The starting design was a 126-residue nanobody, modelled against a DUF4177 domain-containing protein from Actinomycetota. All structures and binding effects described here were inferred by computation, not observed in experiments.

Target sequence: MQRYTYKVVEVREKLLGGKMSGDKLEKLLNDHAEDGWQLKAITSAEVKGRVGPGGVDGLLVTFERPVQ

Starting binder: QVQLVESGGGLVQAGGSLRLSCAVSGRTFSVDVSGWFRQAPGKEREFVAGIYWDSGSTYVADSAKGRFTISRDNAKNSVYLQMDSLKPEDTALYYCAATDYKESHISPSPRLWLYWGQGTQVTVSS

Predicted complex (target, then binder):
Amino acid sequence: MQRYTYKVVEVREKLLGGKMSGDKLEKLLNDHAEDGWQLKAITSAEVKGRVGPGGVDGLLVTFERPVQ
Amino acid sequence: QVQLVESGGGLVQAGGSLRLSCAVSGRTFSVDVSGWFRQAPGKEREFVAGIYWDSGSTYVADSAKGRFTISRDNAKNSVYLQMDSLKPEDTALYYCAATDYKESHISPSPRLWLYWGQGTQVTVSS
């Protein structure tokens, strides 16, 4: 069976609003695809912020790529 | 707006050491990962080392393991590359780079890094 390796990207809420947020997500997906990473899942989640307590709303973007 | 400014490059003899600095300015809350790349003439830009701002966890390319150390100072918004046991093949233009999203492992692909400095030249003579 083909095995896969996975990469998860945490995207904070500040990158998610409006048309500009959609453009950034599209760029993220396409840039990873150029490196052979295929989108597997996008999940809404509370992700860790860099400043302050707790996390912020955002996305976990999971990519997969064949091993070898 | 994020800006990256490298310093500390120069001419050094083989076996010597240099410490590169990268000042990260602007809206730094958007920067999750910083790192160093290098490019020798006629070659592709190559990953050297990366660091997560939150945890301080690092990843160093095989060509630099044991010789180069990446670190960061949250208070000074700066990233450093300590380069020891330098070799002539380390001669390159060294770039600081950053991204505003956090990957589960640091990518060696330049395509996945959003912000770049102008570079600082490191020249290692034999």
């Amino acid at each position: 069976m083909q095995r896969y390796t996975y990469k998860v990207v945490e995207v904070r809420e500040k990158l998610l609003g409006g048309k500009m947020s959609g453009d950034k997500l599209e760029k993220l997906l396409n840039d990873h695809a150029e490196d052979g990473w295929q989108l597997k899942a996008i999940t809404s989640a509370e992700v860790k912020g860099r400043v302050g307590p707790g996390g912020v709303d955002g996305l976990l973007v999971t990519f997969e790529r064949p091993v070898q | 707006q994020v800006q990256l400014v490298e310093s500390g490059g120069g001419l050094v003899q083989a076996g010597g050491s240099l410490r590169l600095s990268c000042a990260v300015s602007g809206r730094t809350f958007s920067v999750d990962v910083s790192g160093w790349f290098r490019q020798a003439p006629g070659k592709e830009r190559e990953f050297v080392a990366g660091i997560y701002w939150d945890s301080g966890s690092t990843y160093v390319a095989d060509s630099a393991k044991g010789r180069f150390t990446i670190s960061r100072d949250n208070a000074k918004n700066s990233v450093y590359l300590q380069m020891d046991s330098l070799k002539p093949e380390d001669t390159a233009l060294y770039y600081c780079a950053a991204t505003d999203y956090k990957e589960s492992h640091i990518s060696p692909s330049p395509r996945l890094w959003l912000y770049w400095g102008q570079g600082t030249q490191v020249t290692v003579s034999s």

Residues are numbered sequentially along each chain, not by an antibody scheme. The binder's CDR3 lay along a target strand, where Lys102 and Ser104 made backbone hydrogen bonds with target Glu10 and Val8. The same loop reached a helix carrying target Asp31, His32, Glu34 and Asp35. CDR1 met target Arg12 and a loop bearing Arg50 and Val51, which CDR2 also touched. This design was the first baseline, the best so far against which edits were judged.

The sequence containing S107H was predicted to bind the target more loosely. Ser107 in CDR3 had only grazed target Lys7 and Asp35, yet the variant could not be placed reliably. The larger ring may have lacked room, although the contacts did not establish this.

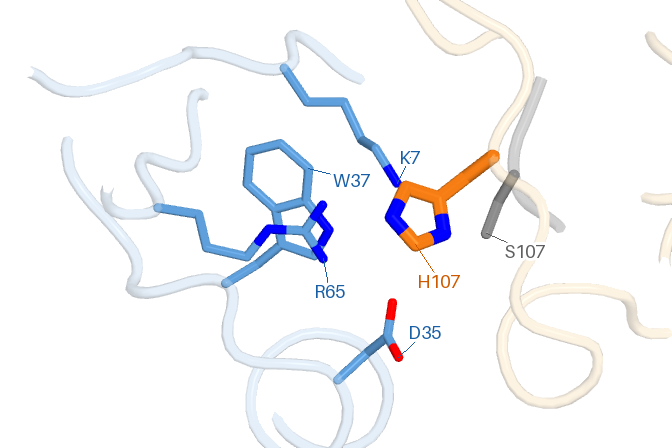
S107H is shown near target Lys7 and Asp35, with the old side chain gray, the new one orange and target residues blue. Dashes in these pictures mark polar contacts in a single prediction; the text follows the consensus of the predictions, so the two can differ.

Predicted binding after F29M/S104I was weaker. Binder Phe29 had rested against target Val51, and Ser104 had made a side-chain hydrogen bond to the backbone of target Val8. Isoleucine cannot make that bond, but with no dependable model of the complex, neither edit could be singled out.

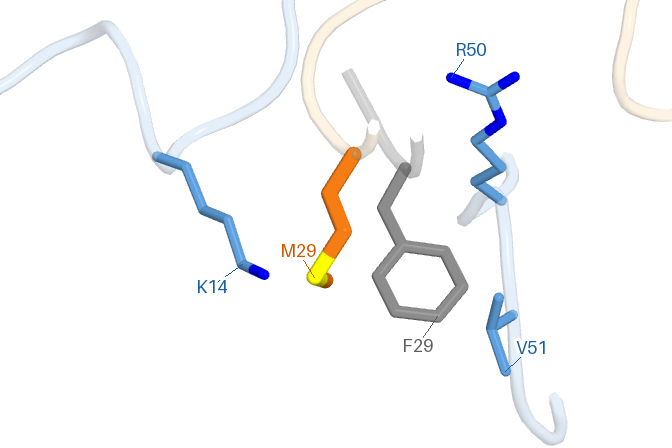
F29M is shown with target Lys14, Arg50 and Val51.

L112Y was a probable impairment. Binder Leu112 had fitted against Asp31 and His32 of the target helix, and the variant found no clear binding position. A bulky aromatic ring perhaps suited this spot less well than leucine.

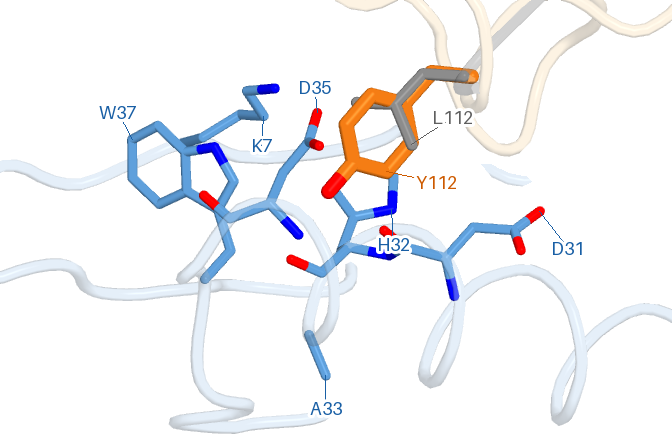
L112Y is overlaid on the earlier pose beside target Asp31, His32 and Asp35.

The modelled grip of the H105V/R111H variant loosened, and its placement became uncertain. Binder His105 had leaned on target Lys7, while Arg111 had lain across target Asp31 and Glu34 and formed a salt bridge with Asp35. Histidine, shorter and mostly neutral, was plausibly a poor substitute on this acidic patch, though H105V may have contributed.

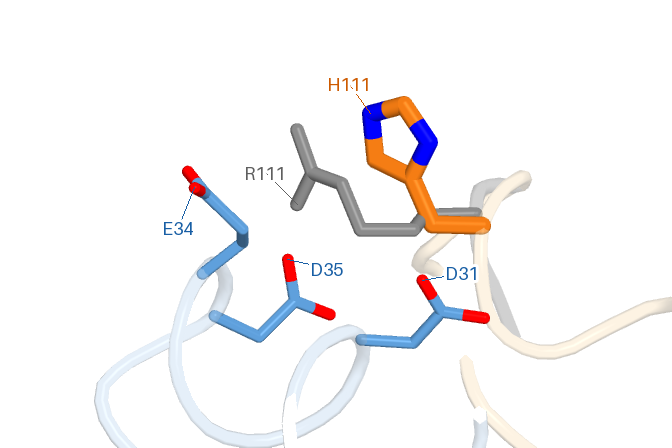
R111H is overlaid on the earlier pose beside target Asp31, Glu34 and Asp35.

The binder was next altered by S104A/L112D, and its predicted grip was thereby loosened. No convincing complex emerged. Either edit offered an explanation: alanine removed the hydroxyl that bonded to target Val8, and aspartate put a negative charge where leucine had touched target Asp31.

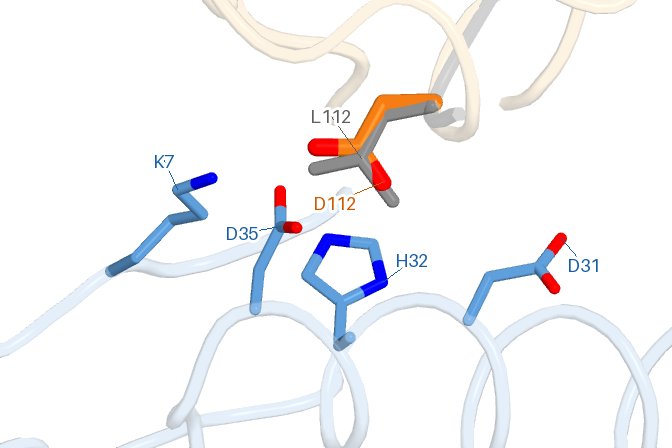
L112D is overlaid on the earlier pose near target Asp31, His32 and Asp35.

The sequence containing F29K/L112R was also computed to bind more loosely, with no settled orientation. Charged side chains replaced hydrophobic ones that had met target Val51 and the helix. A positive charge near the acidic patch was apparently not enough, at least in this pairing.

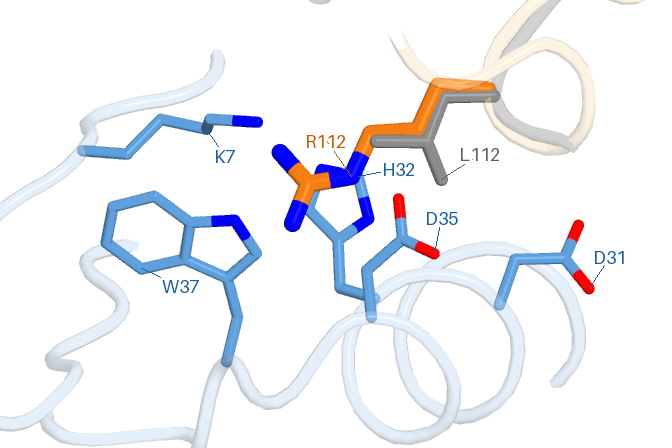
L112R is overlaid on the earlier pose near target Lys7, Asp31 and Asp35.

Expected binding after F29W/L112I was about the same. Binder residue 29 exchanged contact with target Val51 for a backbone hydrogen bond to Arg12. Ile112 still touched target His32 but not Asp31, and binder Tyr101 gained contact with target Val11. Gains and losses may have balanced.

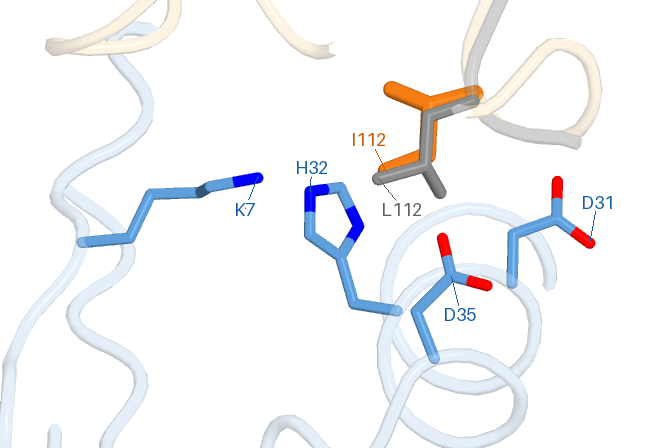
L112I is shown with target Asp31, His32 and Asp35.

S30N was probably a wash. In CDR1, Ser30 had only brushed target Arg12 and Arg50, and asparagine merely skimmed Arg12, so one small polar residue seemed as good as another. The starting design remained the baseline.

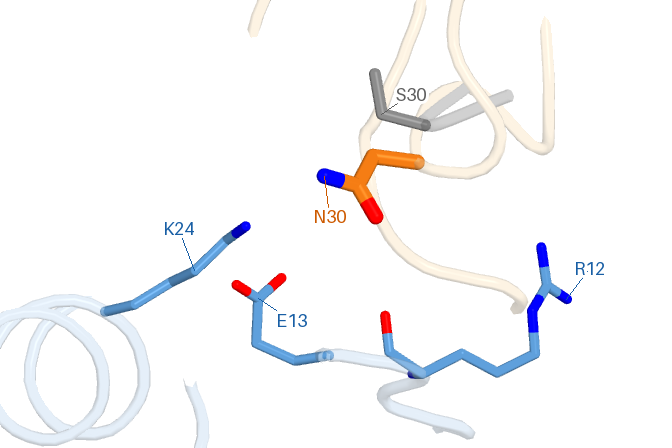
S30N is shown with target Arg12, Glu13 and Lys24.

The predicted grip of the S30Y/E103P variant tightened greatly, and it became the baseline. Tyr30 lay against target Lys14 and Leu15, hydrogen-bonded to the Lys14 backbone, and bonded to Arg12 through its own backbone. Pro103 hardly met the target, giving up glutamate's salt bridge to Lys7, hydrogen bond to Hﬂis32 and packing on Lys7 and Val9. The new aromatic contact may have outweighed those losses, or proline may have stiffened CDR3 favorably. This step did not separate the two.

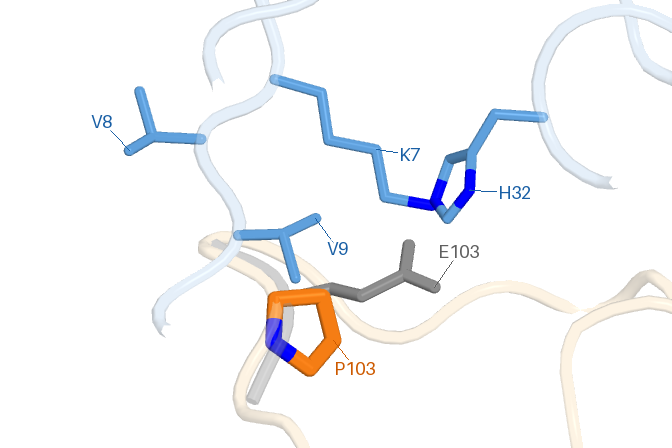
E103P is shown with target Lys7, Val8, Val9 and His32.

The new baseline was altered by P103G/H105P, and its computed grip loosened sharply. Binder His105 had been resting on target Lys7 and Trp37, and the variant had no reliable placement. A flexible glycine and a proline on either side of Ser104 could have upset its backbone pairing with the target strand.

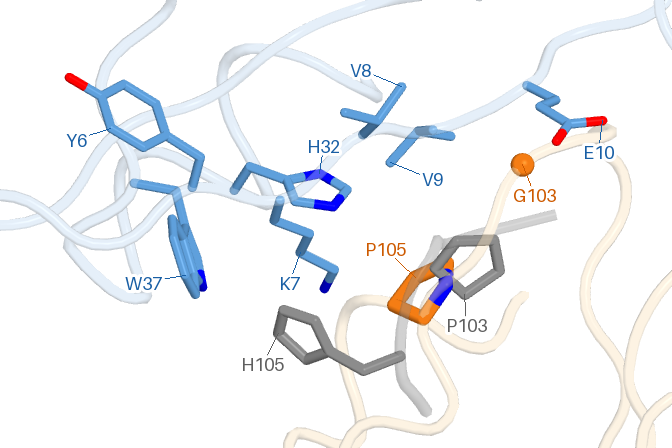
P103G/H105P is overlaid on the earlier pose beside target Tyr6 through Glu10 and Trp37.

The sequence containing W53Q/H105Q was predicted to bind about as tightly as the baseline and was not kept. In CDR2, Gln53 lost tryptophan's contact with target Arg50. Gln105 stayed against target Lys7 and Trp37 and added a hydrogen bond to the Tyr6 backbone, while binder Tyr30 lost its bond to target Arg12. These changes possibly cancelled out.

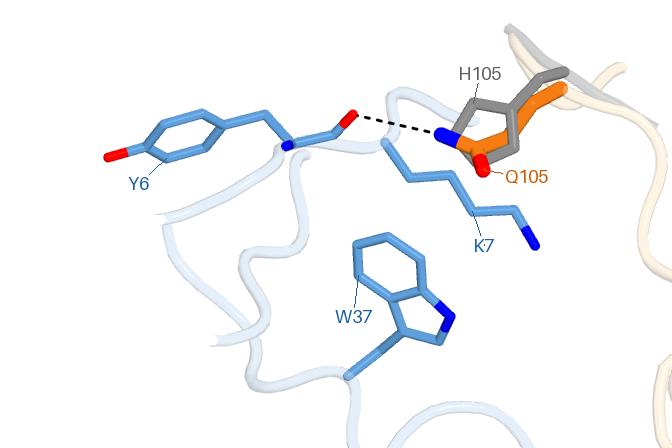
H105Q is shown with target Tyr6, Lys7 and Trp37.

Modelled binding after T28A/F29D/D32L was stronger, and all three edits entered the baseline. Binder residues 28 and 29 kept the backbone bonds they had in the preceding baseline, to target Arg50 and Arg12 respectively. Leu32 traded a salt bridge with Arg12 for packing against both arginines, while binder Tyr30 stopped packing on target Lys14. Arginine's hydrocarbon stem can accept a nonpolar partner, which may explain the gain, but no edit was tested alone.

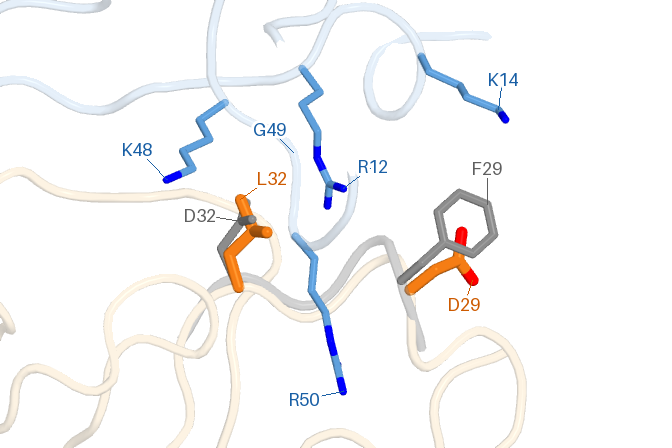
D32L and F29D are shown with target Arg12, Lys14 and Arg50.

K102Y/R111M was a probable impairment. Tyr102 preserved the backbone pairing with target Glu10 and reached Lys48. Met111 touched target Glu34 and Asp35 but could not form the salt bridge. Binder Tyr101 and Leu112 also gained contacts, suggesting that extra packing did not repay the lost charge pair.

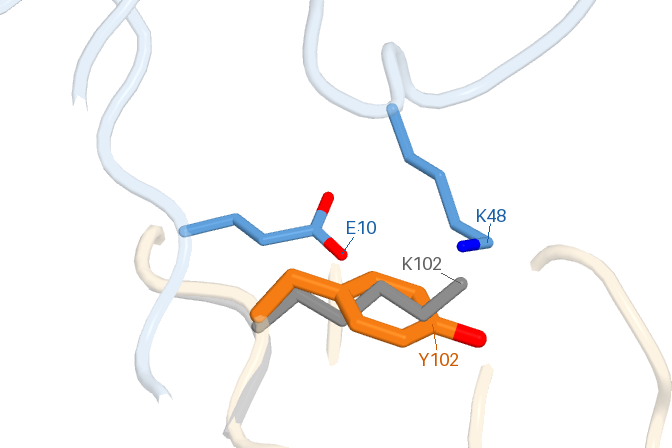
K102Y is shown with target Glu10 and Lys48.

The expected grip of the K102R variant neither tightened nor loosened, so Lys102 stayed. Arginine retained the backbone bond and packing with target Glu10, though its charge sat near the positive target Lys48. The backbone seemed to matter more here than the choice of basic side chain.

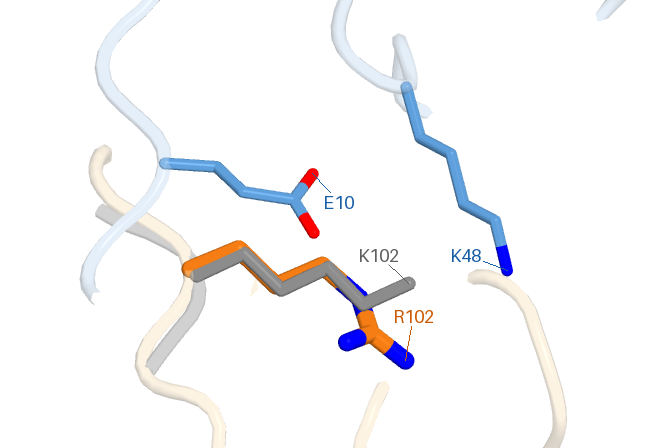
K102R is shown with target Glu10 and Lys48.

The binder was altered by W53E/Y101I/R111F, and its predicted grip was greatly loosened, leaving no trustworthy complex. The edits removed the ring that met target Arg50, the tyrosine that covered target Val9 and Leu28, and the charge that paired with target Asp35. Any of these losses could have contributed.

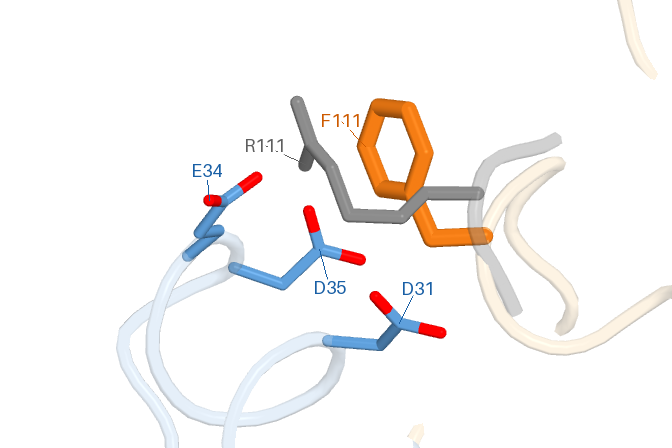
R111F is overlaid on the earlier pose beside target Asp31, Glu34 and Asp35.

The sequence containing W53Y/R111F/L114P was computed to bind far more loosely and could not be positioned with confidence. Tyrosine kept residue 53 aromatic, but phenylalanine again removed the charged partner of target Asp35. Binder Leu114 had scarcely reached target Lys24 and Lys27, so any harm from proline more likely came through loop shape.

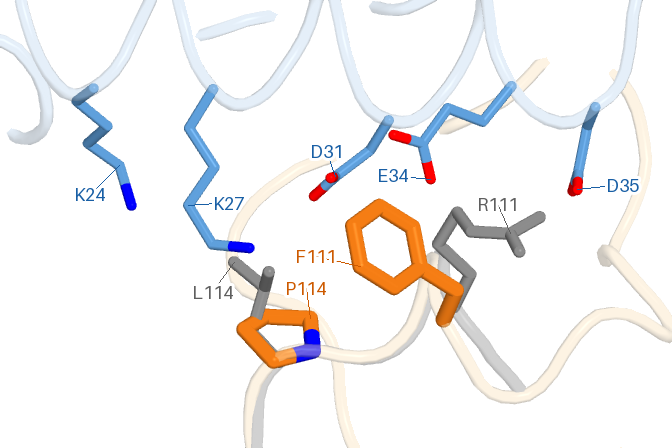
R111F and L114P are overlaid on the earlier pose near target Lys24, Lys27, Asp31 and Asp35.

Predicted binding after Y30F/L112Y was weaker, and the baseline stood. Phe30 kept the backbone bond to target Arg12 and lay on Lys14 and Leu15, while binder Asp29 gained a salt bridge to Lys14. Tyr112 held its place on the helix and hydrogen-bonded to target Asp35, but binder Ser109 lost its own bond to that residue. The contacts did not clearly explain the decline, though it agreed with the earlier result for L112Y alone.

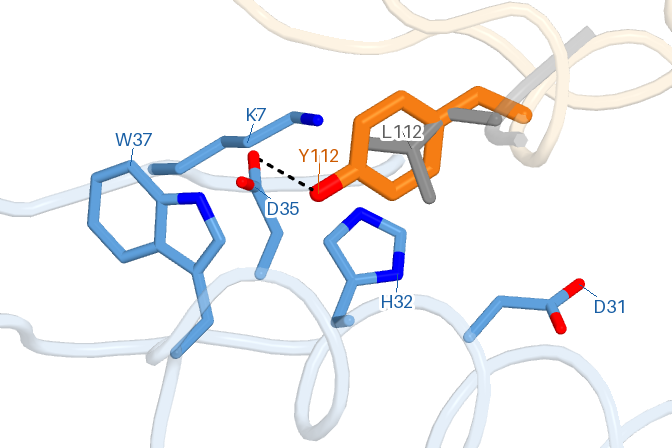
L112Y is shown with target Asp31, His32 and Asp35.

A28W was a probable improvement and was kept. Binder Ala28 had offered only a backbone hydrogen bond to target Arg50. Tryptophan retained it and laid its broad ring against Arg50 and Val51. Because this edit came alone, the added packing was the likely source of the gain.

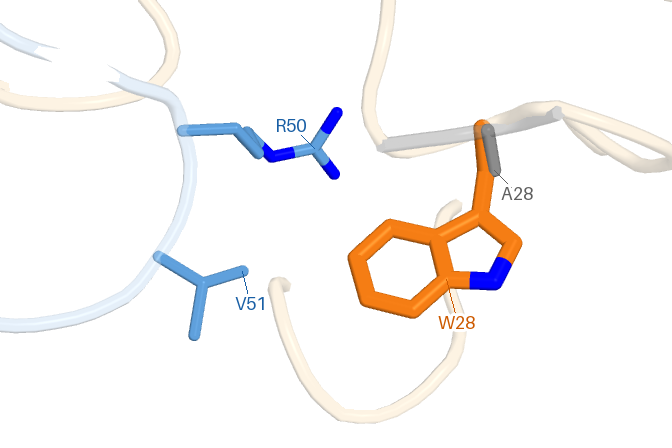
A28W is shown with target Arg50 and Val51.

The best design overall thus carried T28W/F29D/S30Y/D32L/E103P. It was predicted to bind far more strongly than the starting design, with a confidently modelled interface.

Final binder: QVQLVESGGGLVQAGGSLRLSCAVSGRWDYVLVSGWFRQAPGKEREFVAGIYWDSGSTYVADSAKGRFTISRDNAKNSVYLQMDSLKPEDTALYYCAATDYKPSHISPSPRLWLYWGQGTQVTVSS

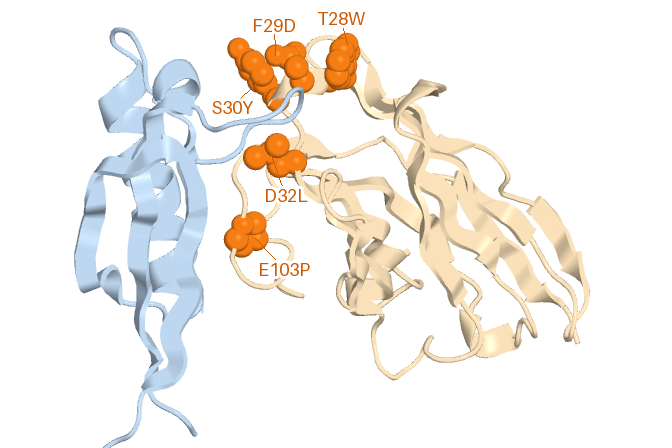
The whole final complex is shown with the target pale blue, the binder pale orange and side chains that differ from the start as orange spheres.

The predictions favored a binder whose CDR1 combined backbone hydrogen bonds with large, mostly nonpolar side chains: tryptophan at 28 against target Arg50 and Val51, an aromatic ring at 30 against Leu15, and leucine at 32 against Arg12 and Arg50. Binder Asp29 paired with target Lys14 in the final model. Of the retained edits, only the tryptophan was tested by itself.

In CDR3, the predictions favored keeping the backbone pairing at 102 and 104, Tyr101 over target Val9 and Leu28, and Ser109 and a positive Arg111 facing target Asp35. An aliphatic residue suited position 112, and position 103 accepted proline in place of a salt bridge. The changes to avoid were histidine at 107, tyrosine at 112 and, on the less certain evidence of combined edits, a charge at 112, replacement of Ser104 or Arg111, and glycine at 103 together with proline at 105.